# A nanobody against an exonuclease surface of strand and helix

A protein surface that mixes aromatic rings with charges asks two things of a binder: cover the greasy parts, and leave no polar group buried without a partner. The site here, on an exonuclease domain-containing protein from Verrucomicrobiota, posed that problem. A strand offered aromatic side chains and backbone for hydrogen bonding, while nearby helices interleaved hydrophobic residues with arginine, glutamate and glutamine.

The target sequence: MRWRVPSAFMNLIIFDLETTGLLPSQHEIIQIAAMKVKNGKWDEGEYFDSYVRPENKIPSFITKLTGITQAQVANAPLPADVLMEFSRFVGQNATLIAHNGIRFDMRFIAEHCKRHGIPVRETSALDSRDFSRKIWGGKGGHGLDAVLGRVGVSSKGVKRHDARVDVQLLAQAVQYMWERLTPSVTNCPVDLSVGVIPALV

The starting nanobody: QVQLVESGGGLVQAGGSLRLSCAASRSLSGFAKMGWYRQAPGKQRELVADILLVGSTNYADSVKGRFTIARDNAKNTAYLQMNSLKPEDTAVYYCNAKPFNFSSPDLWGQGTQVTVSS

Modelled complex:
């Protein structure tokens, strides 16, 4: 059974950001990674990955956490270029999914578009933390590591807080939670939110 | 320019084993997915097995339980252990690697022949 979206198959974009801190209004995106789920096939996706050049130096504890060094981002593309390329990767009629993404990842994108004068368009967005809350309940214990443990997706031997790795782990977790929440690929398992990404030119 | 180099093919009797290796000619920071495809004469190329950067695997039904794929991310190398080989496994085996850059095409090796005799 195919995805049930109006007349068109739903394009899902699983994505993750690495940033210089937790505050969208103050901190900067330094990596974007994403995986596109095509035709409901979670294992045949296309991938996006880019470092993003920050204006400010990366704090040392962020380098320790993410492995992203000042040298890696010093010559990276500028935020406007990366965000526009990301929007082109996302395409039209897409739904973006990130873990804690409504409060974090989508806010960072929106703030960077405002900061850099990038025209925006609306897009559908979902928070994979909401999938976890619907399945297991409770207010706490829905971070990515906890969810990976519950769904049985191993992170042994891989570096967490690398957006490339985290996107592949998240995609597997999202697939499990999606399928558990709906018996059909035709229904979205939680309420859609709206976010913004760069307008397509 | 990055090239994929396959090795380990050859002639083997039914019931035997071979191990294929596929390495990138230059180090790349991670491939999103590496895999093996095969093509027998007069047939379409088919997926045999693939493995994600994070180690999750996928196998064609015809090889499940007999073949094992593994990945060494530090070397950007994939391995295919083929056990309990059958004449039906006779084909040219191609290594494939999918970069994280969506504007870059998949990489393909030149292929290595596996021949399984009765």
């Amino acid at each position: 059974m195919r995805w049930r979206v109006p007349s068109a198959f739903m394009n899902l974009i699983i994505f993750d950001l690495e940033t210089t801190g937790l505050l969208p209004s103050q901190h900067e995106i330094i990596q974007i990674a994403a995986m596109k789920v095509k035709n409901g096939k979670w294992d045949e996706g296309e991938y996006f990955d880019s470092y993003v050049r920050p204006e400010n130096k990366i704090p040392s504890f962020i380098t320790k956490l993410t492995g992203i060094t000042q040298a890696q981002v010093a010559n990276a593309p500028l935020p406007a270029d990366v965000l526009m390329e990301f929007s082109r990767f996302v395409g039209q009629n897409a739904t973006l999914i990130a873990h804690n993404g409504i409060r974090f990842d989508m806010r960072f994108i929106a703030e960077h578009c405002k900061r850099h004068g990038i025209p925006v368009r609306e897009t559908s967005a979902l928070d994979s933390r909401d999938f976890s809350r619907k399945i297991w309940g409770g207010k706490g214990g829905h971070g990515l590591d906890a969810v990976l443990g519950r769904v049985g997706v191993s992170s042994k031997g891989v570096k967490r807080h690398d957006a490339r790795v985290d996107v592949q782990l998240l995609a597997q977790a999202v697939q499990y939670m999606w399928e558990r929440l709906t018996p059909s690929v035709t229904n979205c398992p939680v309420d859609l939110s709206v976010g913004v990404i760069p307008a397509l030119v | 320019q990055v090239q994929l180099v396959e090795s380990g093919g050859g002639l083997v009797q039914a019931g035997g084993s071979l191990r294929l290796s596929c390495a990138a000619s230059r180090s790349l920071s991670g491939f999103a997915k590496m895999g093996w495809y095969r093509q027998a004469p007069g047939k379409q190329r088919e997926l045999v097995a693939d493995i994600l950067l994070v180690g999750s695997t996928n196998y064609a039904d015809s090889v499940k339980g007999r073949f094992t794929i593994a990945r060494d991310n530090a070397k950007n190398t994939a391995y295919l252990q083929m056990n309990s080989l059958k004449p039906e496994d006779t084909a040219v085996y191609y290594c494939n690697a999918k970069p994280f850059n969506f504007s870059s095409p998949d990489l393909w090796g030149q292929g290595t022949q596996v021949t399984v005799s009765s």

All structures and changes in binding described here were predicted, and none was measured. Residues are numbered sequentially along each chain, without an antibody numbering scheme. Each design was built from, and compared with, the best one so far, called the incumbent.

## The loops around the target's Tyr47

The first design changed the binder's Ala32 to Leu, Leu52 to Ile and Phe100 to Tyr. Ala32, in CDR1, had rested on the target's Tyr47, with its backbone hydrogen-bonded to Gln168. Leu52, in CDR2, had leaned on that glutamine, and Phe100, in CDR3, had covered the target's Tyr47, Asp49 and Arg164. The combination was expected to hurt badly. No reliable pose emerged, though crowding by the larger Leu32 was one possible cause.

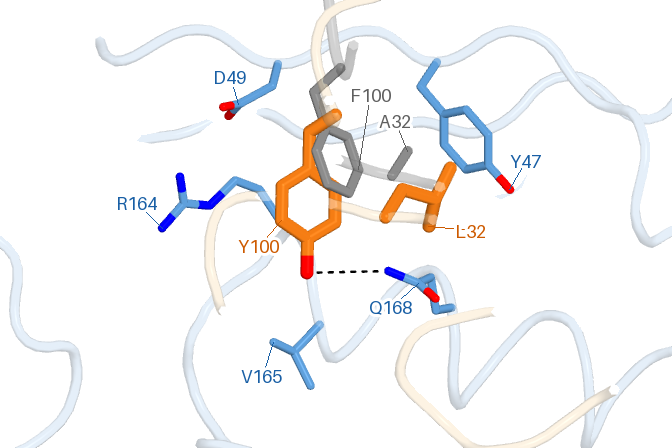
Phe100 to Tyr and Ala32 to Leu near the target's Tyr47, Arg164 and Gln168, with old side chains gray, new ones orange and target residues blue. Throughout, dashed lines are the polar contacts of just the one model drawn; the text counts only contacts that most of the models share.

Next came Ala32 to Glu, Ser56 to Asn and Lys98 to Gly. The binder's Ala32 and Lys98 had both touched the target's Tyr47, and Ser56 had hydrogen-bonded to its Gln172. These mutations were also expected to hurt severely, and the nanobody could not be placed with confidence. Putting a charge beside the ring while stripping away the lysine may have spoiled the packing.

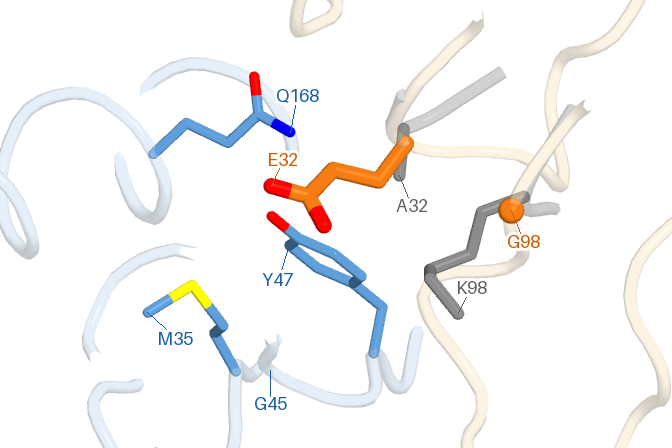
Ala32 to Glu and Lys98 to Gly, overlaid on the incumbent's pose near the target's Tyr47 and Gln168.

The third design altered a set of binder residues that all lay against the target's Tyr47: Ala32 to Val, Lys98 to Glu and Phe100 to Pro. Together they were expected to hurt greatly. There was no trustworthy pose to inspect, but proline would have removed an aromatic surface, and glutamate would have added negative charge near an already acidic strand.

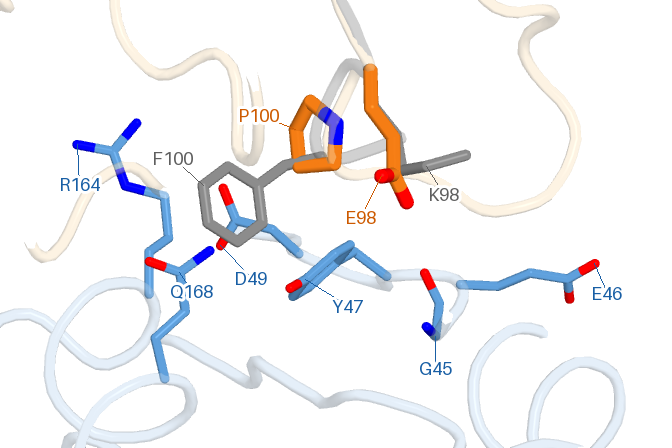
Phe100 to Pro and Lys98 to Glu, overlaid on the incumbent's pose beside the target's Glu46, Tyr47 and Asp49.

A single mutation followed, Pro99 to Tyr, at a CDR3 position that had only grazed the target's Tyr47. It was expected to make no real difference, so the starting design remained the incumbent. The tyrosine was just as peripheral, although the binder's Phe100 gained a backbone hydrogen bond with the target's Asp49. The new ring apparently had little to pack against.

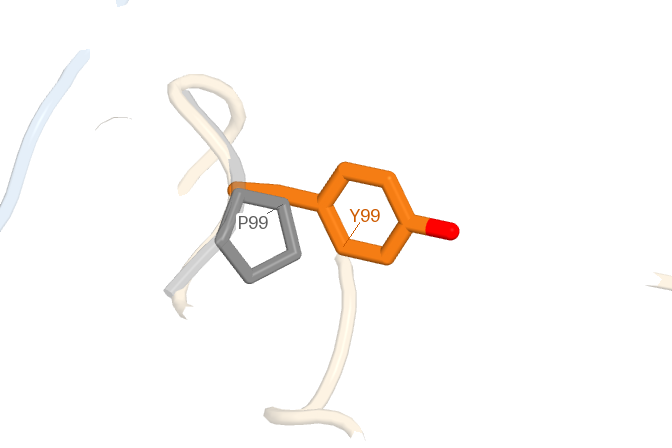
Pro99 to Tyr, with no target residue near enough to be drawn.

Phe100 to Tyr was then tried alone, adding a hydroxyl to the ring that covered the target's Tyr47, Asp49 and Arg164. This was expected to hurt. Yet Tyr100 kept that packing, paired its backbone with the target's Phe48, and hydrogen-bonded to Gln168 and the backbone of Arg164. The contacts did not explain the loss. Perhaps the new bonds failed to repay the cost of taking the hydroxyl out of water.

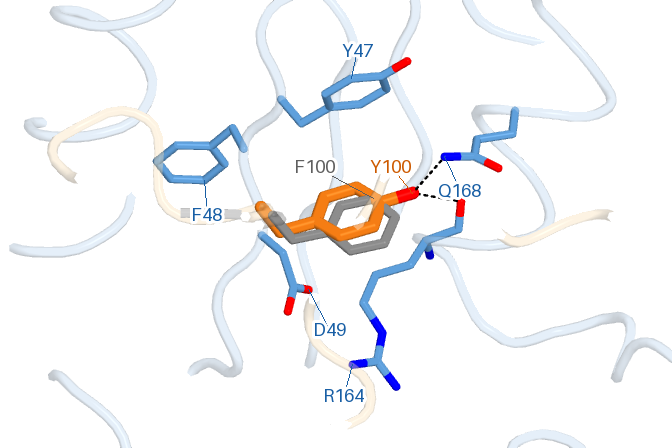
Phe100 to Tyr among the target's Tyr47, Phe48, Asp49, Arg164 and Gln168.

## The helix carrying the target's Gln168

In CDR2, one design changed Leu53 to Lys, Val54 to Phe and Ser56 to Pro. The backbones of Leu53 and Val54 had hydrogen-bonded to the target's Gln168, and Ser56 had bonded to its Gln172. Val54 had also nestled among the target's Val158, Val165, Gln168 and Leu169. The set was expected to hurt heavily, and it yielded no credible complex. Phenylalanine may have outgrown the valine's niche, or proline may have distorted the loop.

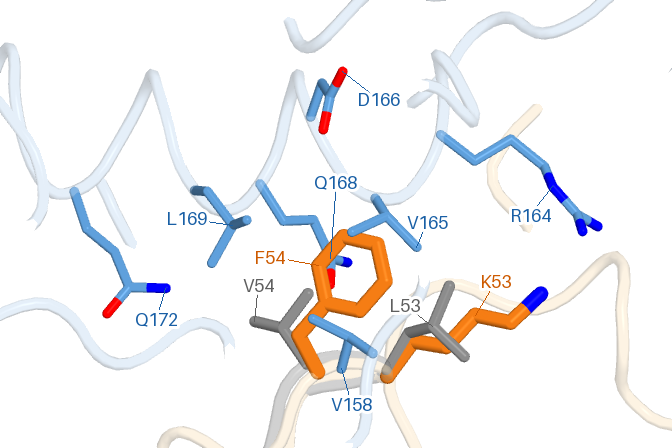
Val54 to Phe and Leu53 to Lys, overlaid on the incumbent's pose by the target's Val158, Val165, Gln168 and Leu169.

Another combined Ala32 to Tyr, Lys33 to Ser and Asn58 to Tyr. Ala32 had sat between the target's Tyr47 and Gln168, while Lys33 had hydrogen-bonded to the backbone of the target's Asp43, a residue that Asn58 only brushed. Again the mutations were expected to hurt a great deal, and the pose was uncertain. A tyrosine might not fit the alanine's space, and serine was probably too short to replace the lysine's bond.

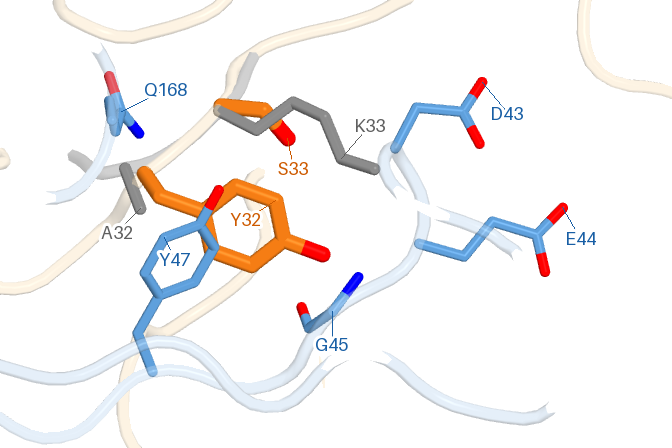
Ala32 to Tyr and Lys33 to Ser, overlaid on the incumbent's pose near the target's Asp43, Tyr47 and Gln168.

Val54 to Trp arrived with Phe100 to Ser and Phe102 to Leu. Val54 had occupied the helix's hydrophobic niche and Phe100 had spanned strand and helix. Phe102 had packed against the target's Phe48 and Phe89, its backbone paired with Tyr47. This design was expected to hurt sharply. Without a dependable pose the cause stayed open, since it both enlarged a snug residue and removed CDR3's aromatic rings.

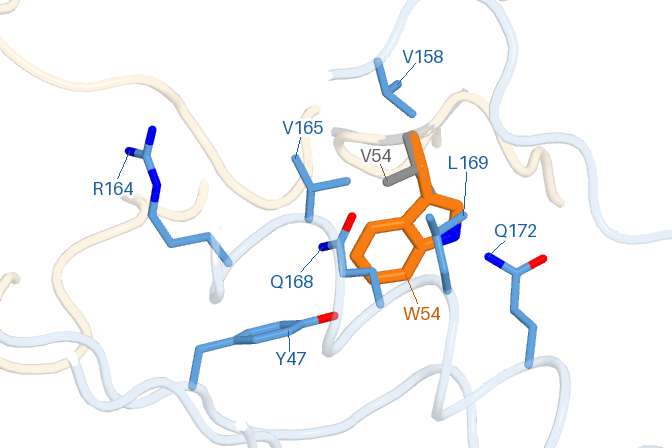
Val54 to Trp, overlaid on the incumbent's pose among the target's Val158, Val165, Gln168 and Leu169.

The ninth design carried Gly30 to Glu, Ser56 to Gly and Phe100 to Tyr. Gly30 had skimmed the target's Arg164, Ser56 had bonded to its Gln172, and Phe100 had lain across its Tyr47, Asp49 and Arg164. The trio was expected to hurt badly, with no convincing placement on the target. Tyr100 had been unfavorable alone, and moving glycines into and out of loops may have added to the damage.

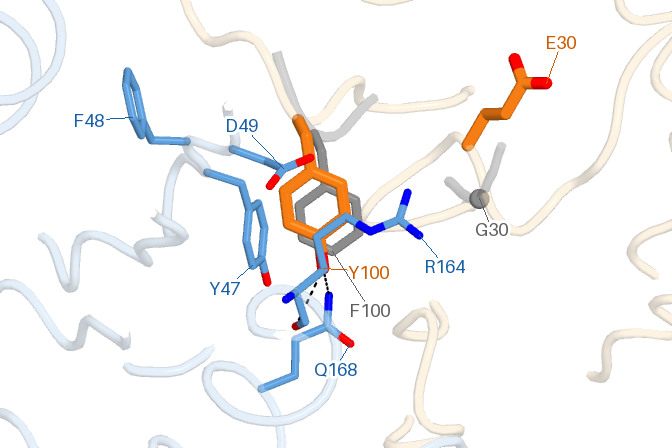
Phe100 to Tyr and Gly30 to Glu near the target's Tyr47, Asp49, Arg164 and Gln168.

## CDR3 along the strand and the Glu85 helix

Ser103 to Arg lengthened a CDR3 residue that had made no lasting contact with the target. It was expected to help, and this design became the incumbent. Arg103 formed a salt bridge with the target's Glu85, despite lying near the like-charged Arg88. The binder's Phe100 also gained a backbone bond with the target's Asp49, but that bond had appeared with Tyr99 to no benefit, making the salt bridge the likelier explanation.

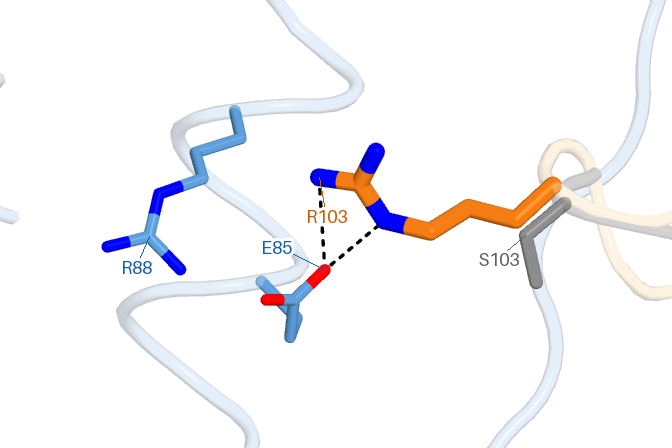
Ser103 to Arg beside the target's Glu85 and Arg88.

With Arg103 in place, the next design made Ser56 to Tyr, Pro99 to Gly and Phe100 to Leu. Ser56 had bonded to the target's Gln172, Pro99 had grazed its Tyr47, and Phe100 had both packed against the strand and paired with its backbone. The changes were expected to hurt substantially.

The nanobody shifted, leaving Gly99 without steady contact and Leu100 with only glancing ones. Tyr56 reached the target's Met35 and Gln172, and the binder's Gly30 and Asn101 found new partners. However, Ala32 lost its bond to the target's Gln168, and Phe102 lost its hold on the target's Tyr47 and Phe89. A smaller side chain beside a flexible glycine may have unseated CDR3.

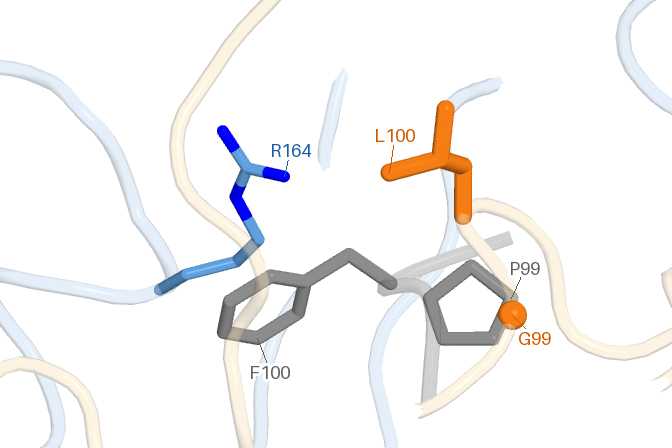
Phe100 to Leu and Pro99 to Gly near the target's Arg164, with the old binder overlaid on the new pose.

Also built on the Arg103 incumbent was a design with Phe100 to Trp, Phe102 to Tyr and Ser104 to Ala. Phe100 had covered the target's Tyr47, Asp49 and Arg164, Phe102 had engaged its Tyr47, Phe48 and Phe89, and Ser104 had no steady partner. This combination was expected to help, and all three mutations were carried forward.

Trp100 extended the packing to the target's Gln168, and its backbone paired with Phe48 in place of Asp49. Tyr102 kept the old contacts and added a hydrogen bond to the target's Glu85, while Ala104 stayed clear. The broader ring and the partnered hydroxyl were both plausible contributors, but neither was tested alone.

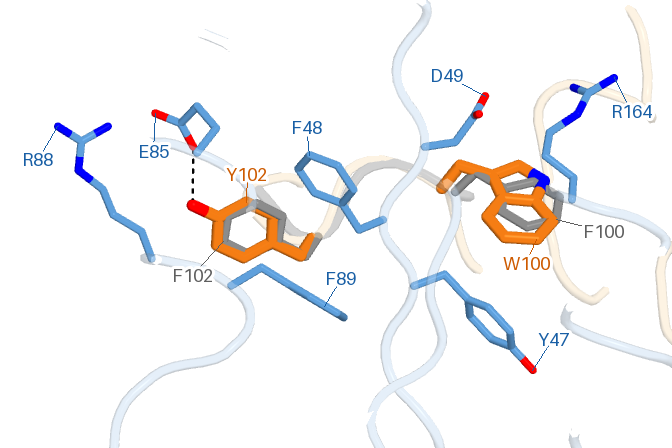
Phe100 to Trp and Phe102 to Tyr among the target's Tyr47, Phe48, Glu85, Phe89 and Arg164.

The new incumbent then received Ser56 to Ala, Asn58 to Pro and Tyr102 to Asn. Ser56 had bonded to the target's Gln172 and Asn58 had brushed its Asp43. Tyr102 had tied together the target's Tyr47, Phe48, Glu85 and Phe89. The result was expected to hurt markedly. Ala56 kept only a light touch, Pro58 had no steady contact, and Asn102 retained just the packing on the target's Phe89. Losing the tyrosine seemed the likeliest cause, although the proline could have contributed.

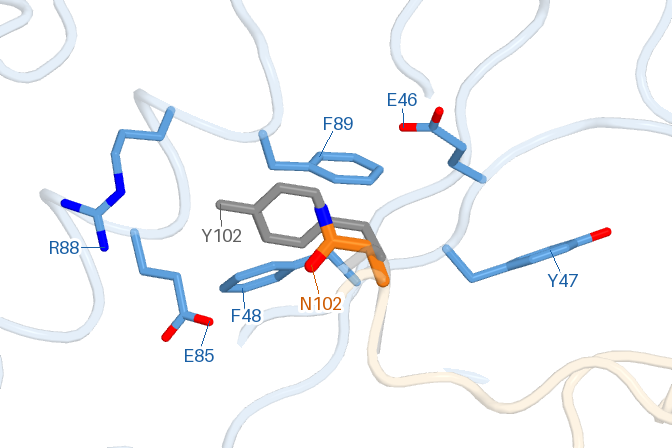
Tyr102 to Asn near the target's Tyr47, Phe48, Glu85 and Phe89.

## Small side chains facing the target's Gln172, Tyr47 and Arg164

Ser56 to Ala on its own removed the hydroxyl that had bonded to the target's Gln172. It was expected to leave binding about the same, and the incumbent kept its serine. Ala56 made only faint contact with the glutamine, suggesting that the bond was worth little and that the previous design had suffered mainly from its other mutations.

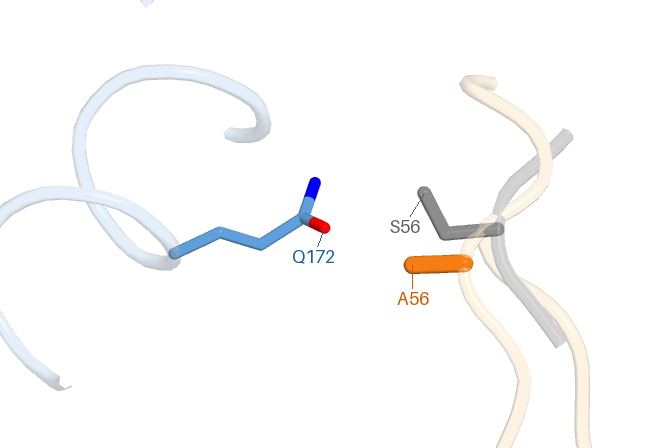
Ser56 to Ala next to the target's Gln172.

Ala32 to Gly deleted the methyl group that had rested on the target's Tyr47. This was expected to hurt. The backbone bond to the target's Gln168 survived, but the packing vanished, and the binder's Asp50 came close to the target's like-charged Asp43. The methyl probably filled a useful space and may also have steadied CDR1.

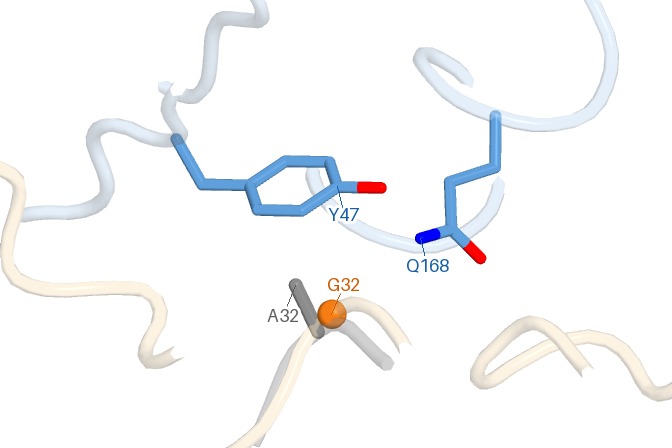
Ala32 to Gly beside the target's Tyr47 and Gln168.

Another design combined Ser29 to Tyr, Trp100 to Ser and Asn101 to Phe. Ser29 had made a backbone bond to the target's Arg164, Trp100 had bridged strand and helix, and Asn101 had scarcely met the target's Tyr47. These were expected to hurt considerably.

Tyr29 reached the target's Lys159 and Val165, and Phe101 remained marginal. Ser100 bonded to the strand's backbone but packed only on the target's Asp49. The binder's Leu53 gained helix contacts, while Leu52 lost the target's Gln168 and Tyr102 lost its bonds to Tyr47 and Glu85. Removing the large ring may have loosened its neighbors too.

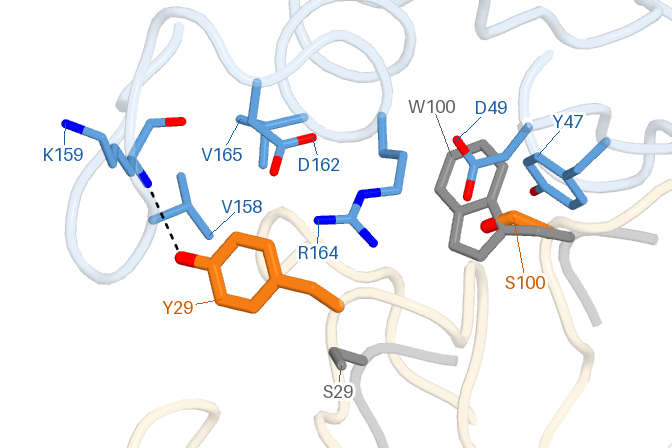
Trp100 to Ser and Ser29 to Tyr near the target's Tyr47, Asp49, Lys159, Arg164 and Val165.

## The interface as a whole

The best design overall carried Phe100 to Trp, Phe102 to Tyr, Ser103 to Arg and Ser104 to Ala. It was expected to bind better than the starting nanobody, with moderate confidence in the modelled interface.

Its sequence: QVQLVESGGGLVQAGGSLRLSCAASRSLSGFAKMGWYRQAPGKQRELVADILLVGSTNYADSVKGRFTIARDNAKNTAYLQMNSLKPEDTAVYYCNAKPWNYRAPDLWGQGTQVTVSS

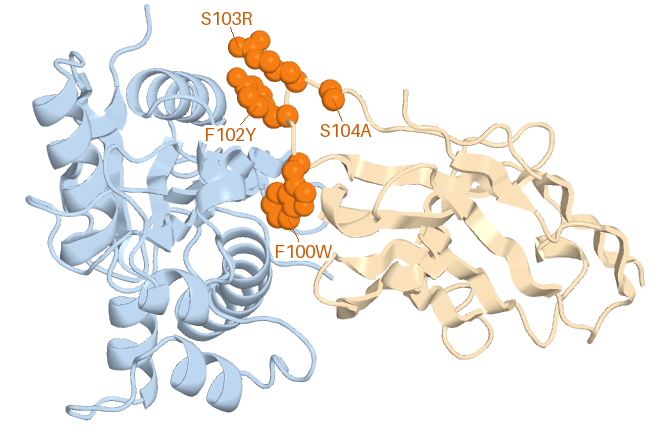
The final complex, with the target pale blue, the binder pale orange and side chains that differ from the start shown as orange spheres.

Against this target, the predictions favored a CDR3 that paired with the strand's backbone and presented aromatic rings at binder positions 100 and 102. The best pairing was Trp100, spanning the target's Tyr47 and Arg164, with Tyr102 against its Phe48 and Phe89. The target's Glu85 welcomed that tyrosine's hydroxyl and, in the clearest single gain, an arginine at binder position 103.

Elsewhere the predictions favored keeping the compact Ala32 on the target's Tyr47 and Val54 in the niche by its Val165 and Leu169, along with their backbone bonds to Gln168. Binder positions 56 and 99 each tolerated a substitution without gain. Glycine at 32 and tyrosine at 100 were disfavored even alone. Extra bulk at 32 or 54 and loss of either CDR3 ring also looked worth avoiding, although those changes were seen only alongside other mutations.